Reshaping a helical minibinder on a Sel1 repeat protein

The target surface here is a shallow, mixed patch. Greasy side chains and an exposed aromatic ring sit among acidic residues, with one arginine at the edge. The target is a Sel1 repeat family protein from a Candidatus Competibacteraceae bacterium, and the binder is a 90-residue helical minibinder. All the structures and binding effects described below are computed predictions; none has been measured in a laboratory.

Target sequence: MNAPRPAGLALLALIVTASCEAPEPAMMPVILPPAPEVQRQAETGEAAAQFALAQYHLGDKDPAVMLRWLRASACQGDPLAQVSLGVLYDAGDRVYQDRIEAYLWFSWAAQQGNSEAAQFAVDLKTAMADDERAFAETLLQDGWLAMLDCRTQ

Starting binder sequence: MKIDKEDAQIFLFHLVKKENRKEQAEEAEPGSDEAKDLKELIEELEEAIEELLEKIKKTASPEQFERLQKAIEKLDFMNIFKINKEILGE

Most of the target's side of the interface comes from two helical stretches, one around Ile100 to Leu104 and the other from Ala134 to Leu148. Loop residues Tyr96 to Asp98, Gly143 and Arg151 complete it. The binder's first helix runs across the whole patch. At one end, Lys5 pairs with the target's Asp142, while Glu6 and Asp7 pair with Arg151. Near the other end, Arg21 and Gln24 reach Tyr96 and its neighbors. Helix 2 adds Asp37, Leu38 and Leu41 against Tyr96, and helix 4 brings Phe77, Met78 and Phe81 to the target's Phe135, Thr138 and Asp142.

In each mutant below, the substitutions are made on the incumbent, the best design so far.

1. Does a slightly shorter greasy side chain suit the edge of the patch? This mutant has valine in place of Ile10, a helix 1 residue that lies against the target's Arg151. The calculation puts it level with the incumbent, which stays. Val10 still touches Arg151 and also reaches Ala146. The two side chains are alike in character, which probably explains the small effect.

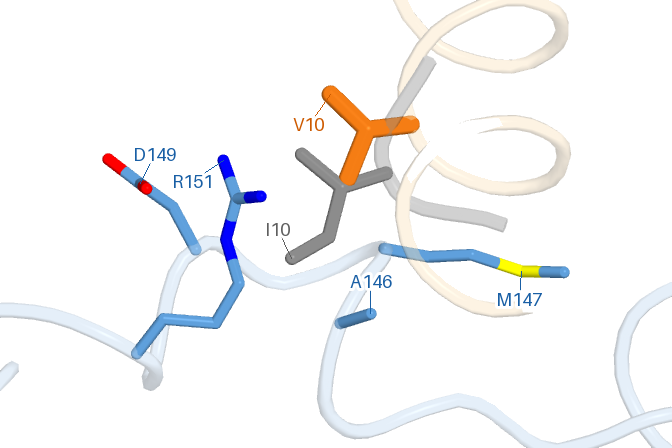
Valine in place of Ile10, near the target's Ala146, Met147, Asp149 and Arg151, with the old side chain in gray, the new one in orange and target residues in blue. Each close-up shows one of several predicted models, with close polar atoms joined by dashes; some don't hold up in repeat predictions, and the text doesn't count them.

2. Can one greasy side chain stand in for another on helix 4? The substitution is leucine in place of Met78, which lies against the target's Phe135 and Thr138. The mutant is expected to be a weaker binder, and the incumbent stays. The model gives no reliable placement for Leu78, so contacts cannot explain the result. One possibility is that leucine's branched shape fits less well than methionine's flexible chain.

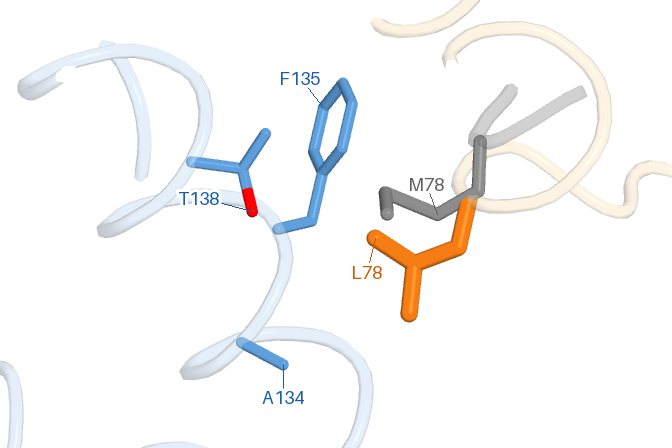
Leucine in place of Met78, near the target's Ala134, Phe135 and Thr138.

3. What does a greasy residue do beside an acidic loop? Leucine takes the place of Asn20, near the end of helix 1, where the asparagine makes only slight contact with the target's Asp98. The calculation sees little difference, so the incumbent is kept. Leu20 rests more fully against Asp98, but the binder's Asp37 loses its hydrogen bond to Tyr96. The gain and the loss may roughly cancel.

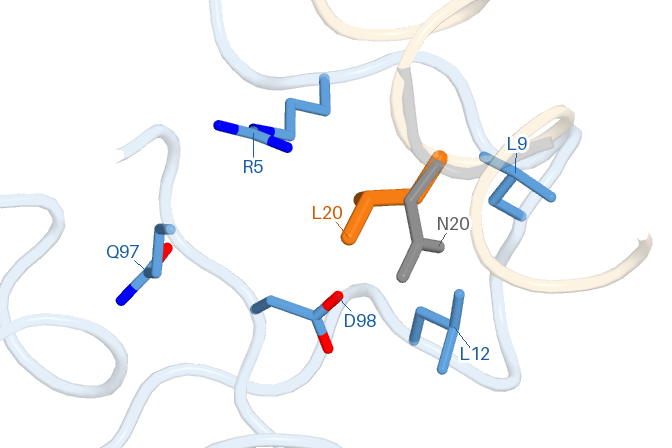
Leucine in place of Asn20, with the old binder laid onto the new pose, near the target's Arg5, Leu9, Leu12, Gln97 and Asp98.

4. Can a residue away from the interface matter? Lysine replaces Leu75, a loop residue just before helix 4 that has no steady contact with the target. This mutant is favored by the calculation and becomes the incumbent. Lys75 has no steady contact either, so the interface does not explain the gain.

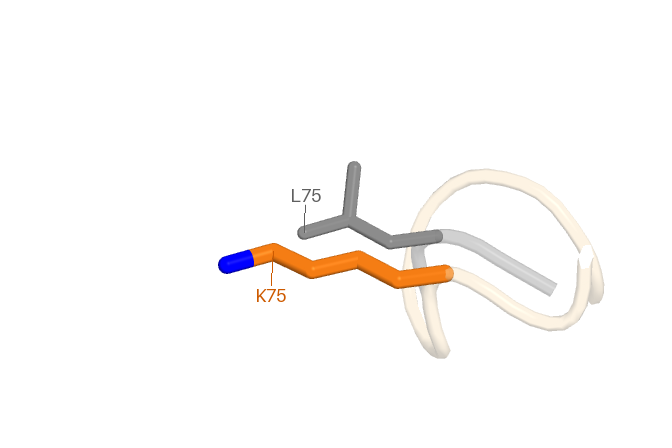
Lysine in place of Leu75, with no target residue close enough to be drawn.

5. What happens when the middle of helix 1 gains a charge and loses some bulk? Two substitutions come together: aspartate in place of His14, which has no steady contact with the target, and alanine in place of Val16, which lies against Phe135. The pair is expected to be a stronger binder and is carried forward. Asp14 still touches nothing steadily, and Ala16 keeps its place on Phe135. Nearby, Leu12 now reaches Leu139, and Arg21's side chain hydrogen-bonds to the backbone of Gln97. Those contacts may help, but the two substitutions' shares cannot be separated.

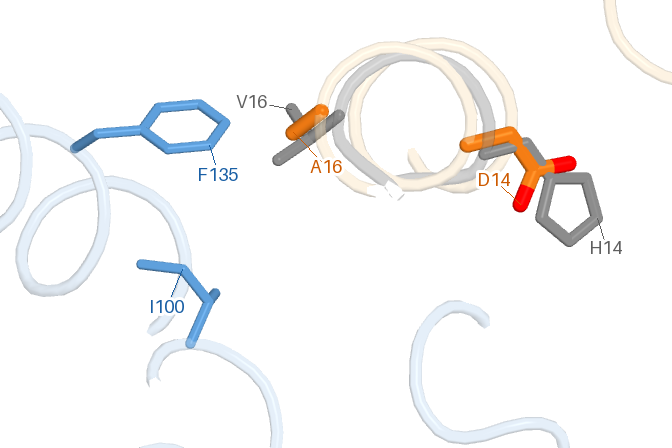
Alanine in place of Val16 and aspartate in place of His14, near the target's Ile100 and Phe135.

6. Can helix 1 trade polar groups for greasier ones at two points? Leucine replaces Gln9, whose side chain hydrogen-bonds to Asp142 and to the backbone of Asp142 and Gly143 while also touching Met147. Tyrosine replaces Arg21, which lies on Tyr96 and bonds to the backbone of Gln97. The double mutant is strongly disfavored by the calculation, and the incumbent stays. Leu9 keeps contact with Asp142 and Met147 but cannot hydrogen-bond through its side chain, and Tyr21 makes only slight contact with Tyr96 and Gln97. Lys85 also loses its salt bridge with Asp142. Lost polar contacts are a likely cause, though neither substitution can be blamed alone.

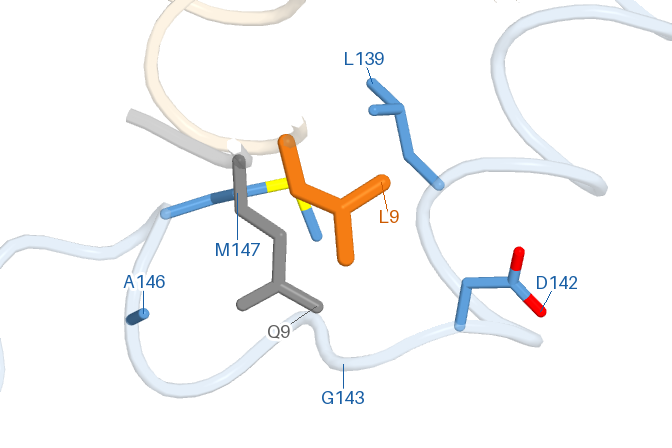
Leucine in place of Gln9, near the target's Leu139, Asp142, Gly143, Ala146 and Met147.

7. Is there room for an aromatic ring at position 10? Tyrosine replaces Ile10, which in the incumbent lies against the target's Ala146. The mutant is expected to be a far weaker binder and is not kept. Tyr10 leaves Ala146 for Arg151, touching it and hydrogen-bonding to its backbone. Asp14 gains a salt bridge with Arg151, but Glu6 loses its own. Tyrosine is probably too bulky to keep the isoleucine's place on Ala146.

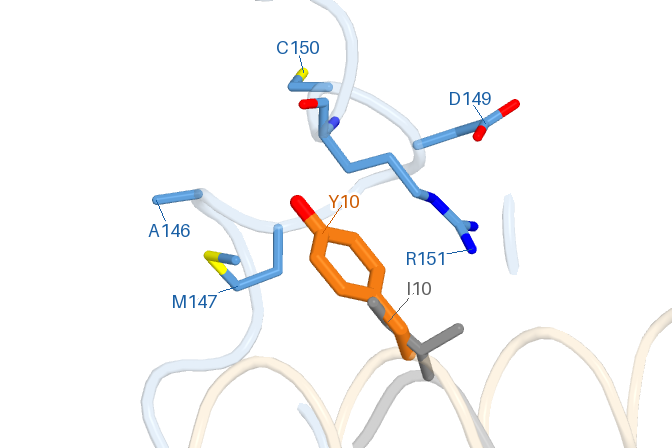
Tyrosine in place of Ile10, near the target's Ala146, Met147, Asp149, Cys150 and Arg151.

8. Does Glu6 need its charge, or only its bulk? Tyrosine takes its place at the start of helix 1, where the glutamate touches Ala146 and Arg151 and forms a salt bridge with the arginine. The calculation disfavors this mutant by a wide margin, so the incumbent remains. Tyr6 touches the same two target residues, but the salt bridge is gone and Ile10 no longer reaches Ala146. The missing negative charge opposite Arg151 is the likeliest reason.

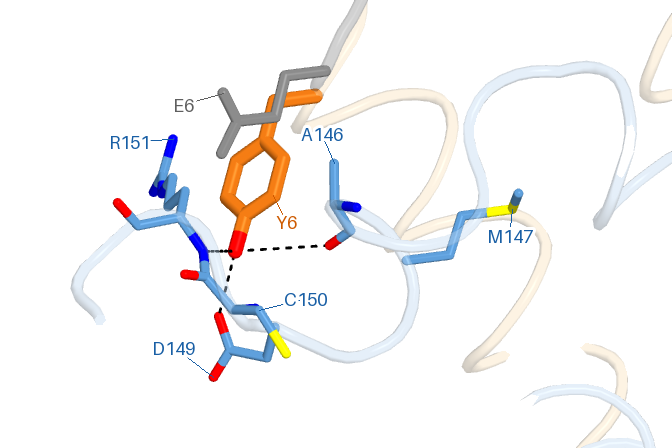
Tyrosine in place of Glu6, near the target's Ala146, Met147, Asp149, Cys150 and Arg151.

9. What if position 20 turns greasy again, this time in the improved background? Isoleucine replaces Asn20, whose side chain now hydrogen-bonds to the backbone of Gln97. This mutant is predicted to bind far more weakly, and the incumbent stays. Ile20 makes only slight contact with Gln97, Asp98 and Ile100, and Glu6 loses its salt bridge with Arg151. Isoleucine cannot replace the lost side-chain hydrogen bond. Leucine cost little here in the starting design, where the asparagine had no such bond to lose.

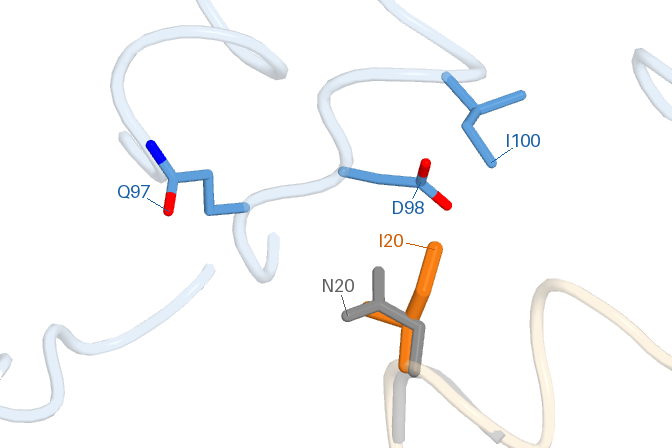
Isoleucine in place of Asn20, with the old binder laid onto the new pose, near the target's Gln97, Asp98 and Ile100.

10. Will a polar side chain serve against Tyr96? The substitution is glutamine in place of Leu41, a helix 2 residue that lies on that ring. It is disfavored by a large margin, and the incumbent is retained. Gln41 still touches Tyr96, but Lys17 loses its salt bridge with Glu101, and Arg21 its hydrogen bond to the backbone of Gln97. A polar amide is probably a poorer partner than leucine for the aromatic ring.

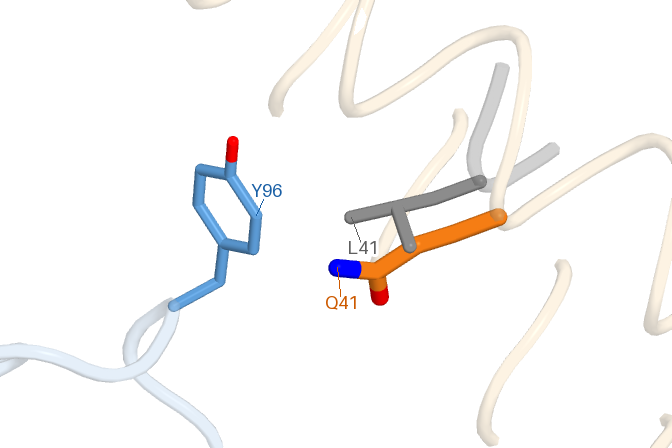
Glutamine in place of Leu41, near the target's Tyr96.

11. Does valine at position 10 fare differently in the new background? It again replaces Ile10, which now lies against Ala146. This time the mutant is expected to be a stronger binder, and it becomes the incumbent. Val10 keeps the contact with Ala146, while Gln9 gives up its hydrogen bond to the backbone of Gly143. The smaller side chain may sit more easily beside the alanine, though the contacts alone do not show why the gain appears only now.

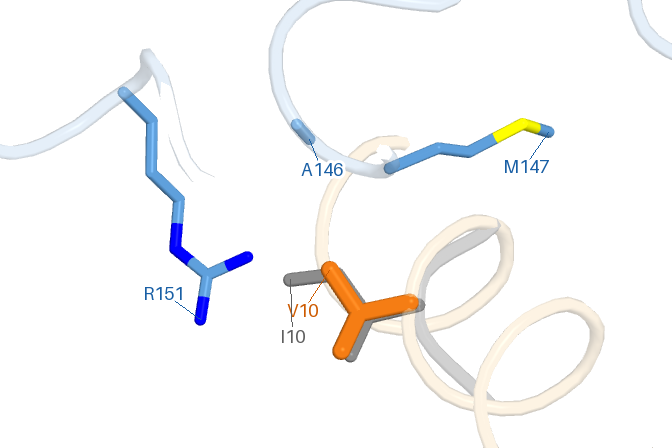
Valine in place of Ile10 in the newer background, near the target's Ala146, Met147 and Arg151.

12. What does a single added hydroxyl do on helix 4? Tyrosine replaces Phe81, which lies against the target's Thr138 and Asp142. The mutant is expected to be much weaker, so the incumbent stays. Tyr81 touches the same two residues, and Arg21 even gains a salt bridge with Asp98. Elsewhere, Gln9 loses contact with Met147 and Phe13 with Ile100. The added polar group may disturb the fit, but the contacts at position 81 do not explain so large a drop.

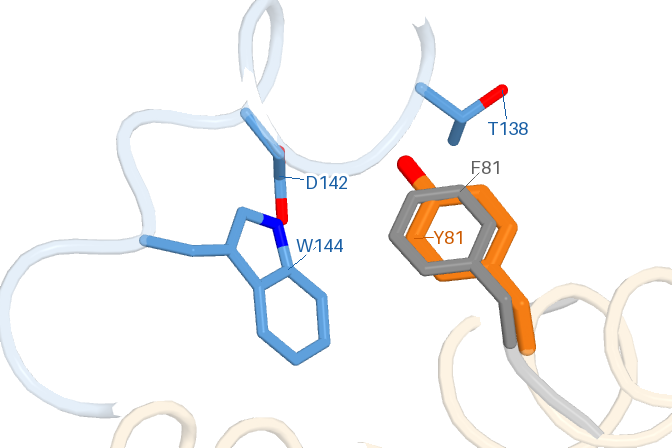
Tyrosine in place of Phe81, near the target's Thr138, Asp142 and Trp144.

13. Can hydrogen bonds replace greasy contact at position 78? Glutamine takes the place of Met78, which covers parts of Phe135 and Thr138. The calculation strongly disfavors the mutant, and the incumbent is kept. Gln78 does gain hydrogen bonds, to Thr138 and to the backbone of Ala134, and Arg21 pairs with Asp98. The contact with Phe135 is lost, however, and the new polar bonds probably do not make up for it.

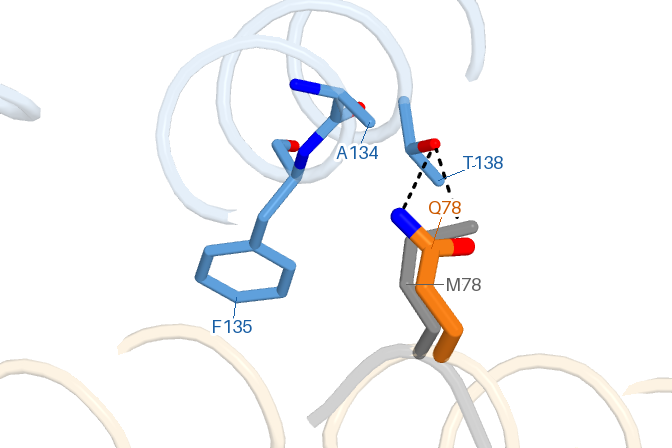
Glutamine in place of Met78, near the target's Ala134, Phe135 and Thr138.

14. Are lysine and arginine interchangeable on helix 1? Arginine replaces Lys5, which forms a salt bridge with Asp142, and lysine replaces Arg21, which lies on Tyr96 and hydrogen-bonds to the backbone of Tyr96 and Gln97. The double mutant is predicted to be far weaker, so the incumbent stays. Neither new side chain has a dependable modelled position. Both substitutions preserve positive charge, so charge alone is not enough here, but the pair does not show which change does the harm.

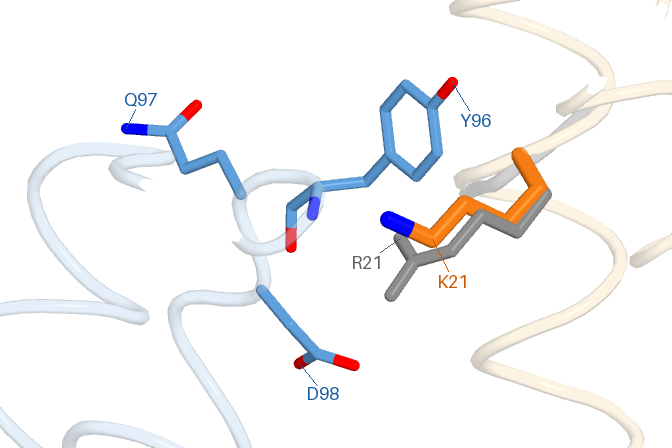
Lysine in place of Arg21, laid onto the earlier design's pose, near the target's Tyr96, Gln97 and Asp98.

15. Can aromatic rings take over from two charged residues? Phenylalanine replaces Glu6, which touches Ala146, and tyrosine replaces Lys85, the helix 4 partner of Asp142 in a salt bridge. The pair is heavily disfavored by the calculation and goes no further. The model cannot place either new ring with confidence. Losing the lysine's charge opposite Asp142 may contribute, and Glu6 already tolerated tyrosine poorly on its own, but the two effects remain entangled.

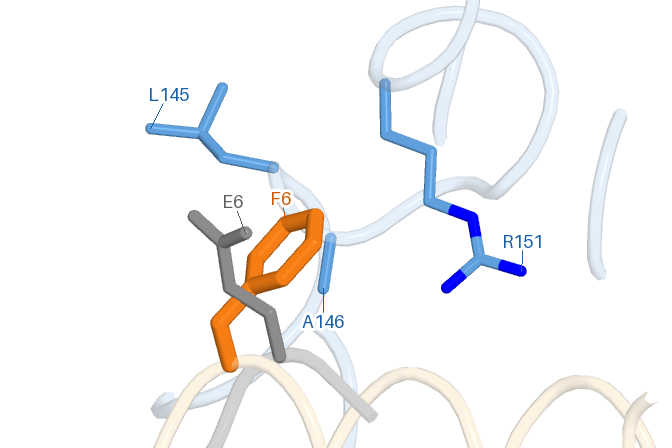
Phenylalanine in place of Glu6, near the target's Leu145, Ala146 and Arg151.

16. Would position 9 prefer a large greasy ring? Phenylalanine replaces Gln9, whose side chain hydrogen-bonds to Asp142 and its backbone while also touching Met147. The mutant is expected to be a far weaker binder, and the incumbent holds. Phe9 gathers contacts with Leu139, Trp144 and Met147, but its ring cannot replace the hydrogen bonds. The disturbance spreads: Val10 loses Ala146, Met78 loses Phe135 and Lys85 loses its salt bridge with Asp142. The lost polar link to Asp142 is the likely root.

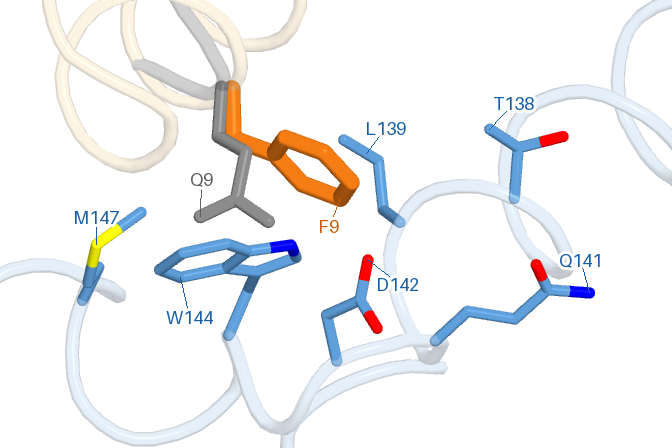
Phenylalanine in place of Gln9, with the old binder laid onto the new pose, near the target's Thr138, Leu139, Gln141, Asp142, Trp144 and Met147.

17. Does the far end of helix 1 need a positive charge? Leucine replaces Arg21, which lies on Tyr96 and hydrogen-bonds to the backbone of Tyr96 and Gln97. The mutant is favored by the calculation and becomes the incumbent. Leu21 gives up those hydrogen bonds but stays on Tyr96. A compact greasy side chain probably suits the aromatic ring well enough to outweigh the loss.

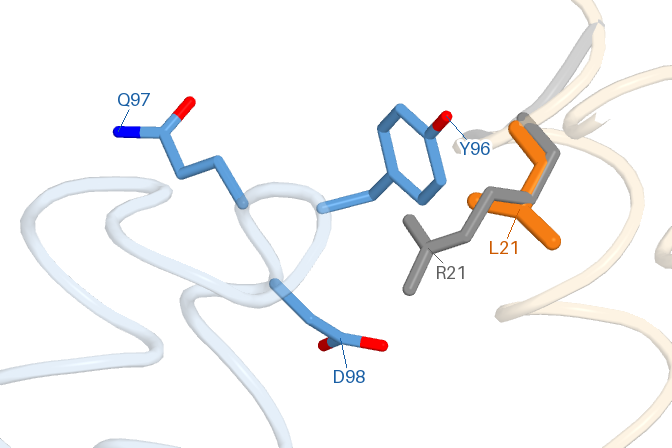
Leucine in place of Arg21, near the target's Tyr96, Gln97 and Asp98.

18. How much of Phe13's bulk is needed at the center of helix 1? Valine replaces this residue, which reaches Ile100, Glu101, Leu104 and Met147. The mutant is expected to be far weaker, and the incumbent stays. Val13 touches Leu139 and Trp144 instead, and all four earlier contacts are gone. Lys5 also loses its salt bridge with Asp142, and Lys17 its salt bridge with Asp98. Valine is probably too small to fill the phenylalanine's space.

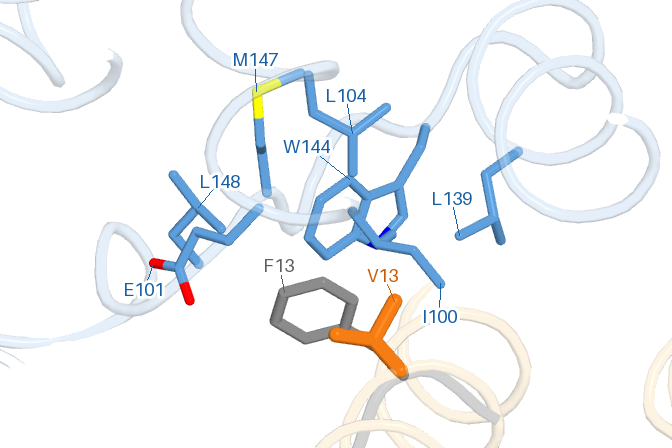
Valine in place of Phe13, near the target's Ile100, Glu101, Leu104, Leu139, Trp144, Met147 and Leu148.

The best design carries five substitutions: valine at 10, aspartate at 14, alanine at 16, leucine at 21 and lysine at 75. It is predicted to be a far stronger binder than the starting design.

Final binder sequence: MKIDKEDAQVFLFDLAKKENLKEQAEEAEPGSDEAKDLKELIEELEEAIEELLEKIKKTASPEQFERLQKAIEKKDFMNIFKINKEILGE

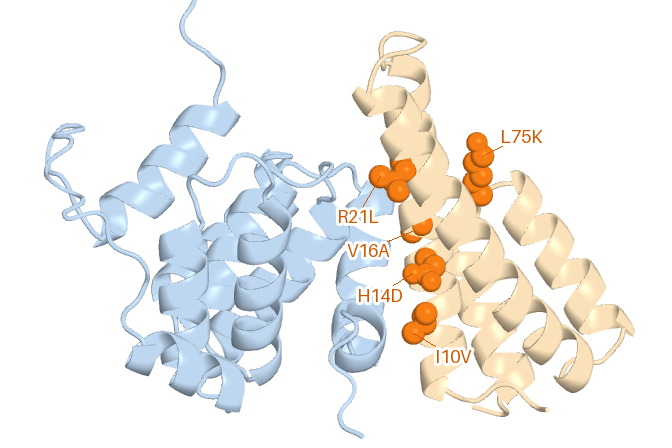
The whole final complex, with the target in pale blue, the binder in pale orange and the side chains that differ from the start as orange spheres.

What does this target want from a binder? The predictions favor a first helix that changes character along its length. Near Arg151 it needs a negative charge at position 6: tyrosine there is strongly disfavored even though it touches the same residues. At position 9, glutamine's hydrogen bonds to Asp142 appear to be worth more than greasy contact. Phenylalanine fails there alone, and leucine fails alongside a second change. Position 10, beside Ala146, favors a small greasy side chain and has no good place for tyrosine. Position 13 calls for the full bulk of phenylalanine.

Around Tyr96, the predictions favor leucine at 21 and 41. Asparagine at 20 is worth keeping once it bonds to the backbone of Gln97. On helix 4, methionine at 78 and phenylalanine at 81 are the best choices tried, against Phe135 and Thr138. Even mild changes there are disfavored, and added polar groups cost a great deal.

Some lessons are less certain. Lysines at 5 and 85 pair with Asp142 and look worth keeping, but each was changed only alongside another residue. The gain from aspartate at 14 and alanine at 16 is likewise shared, and the benefit of lysine at 75 has no explanation in the contacts. The main things to avoid are swapping a well-placed polar or charged group for a greasy ring, and judging a substitution by the number of new contacts it makes.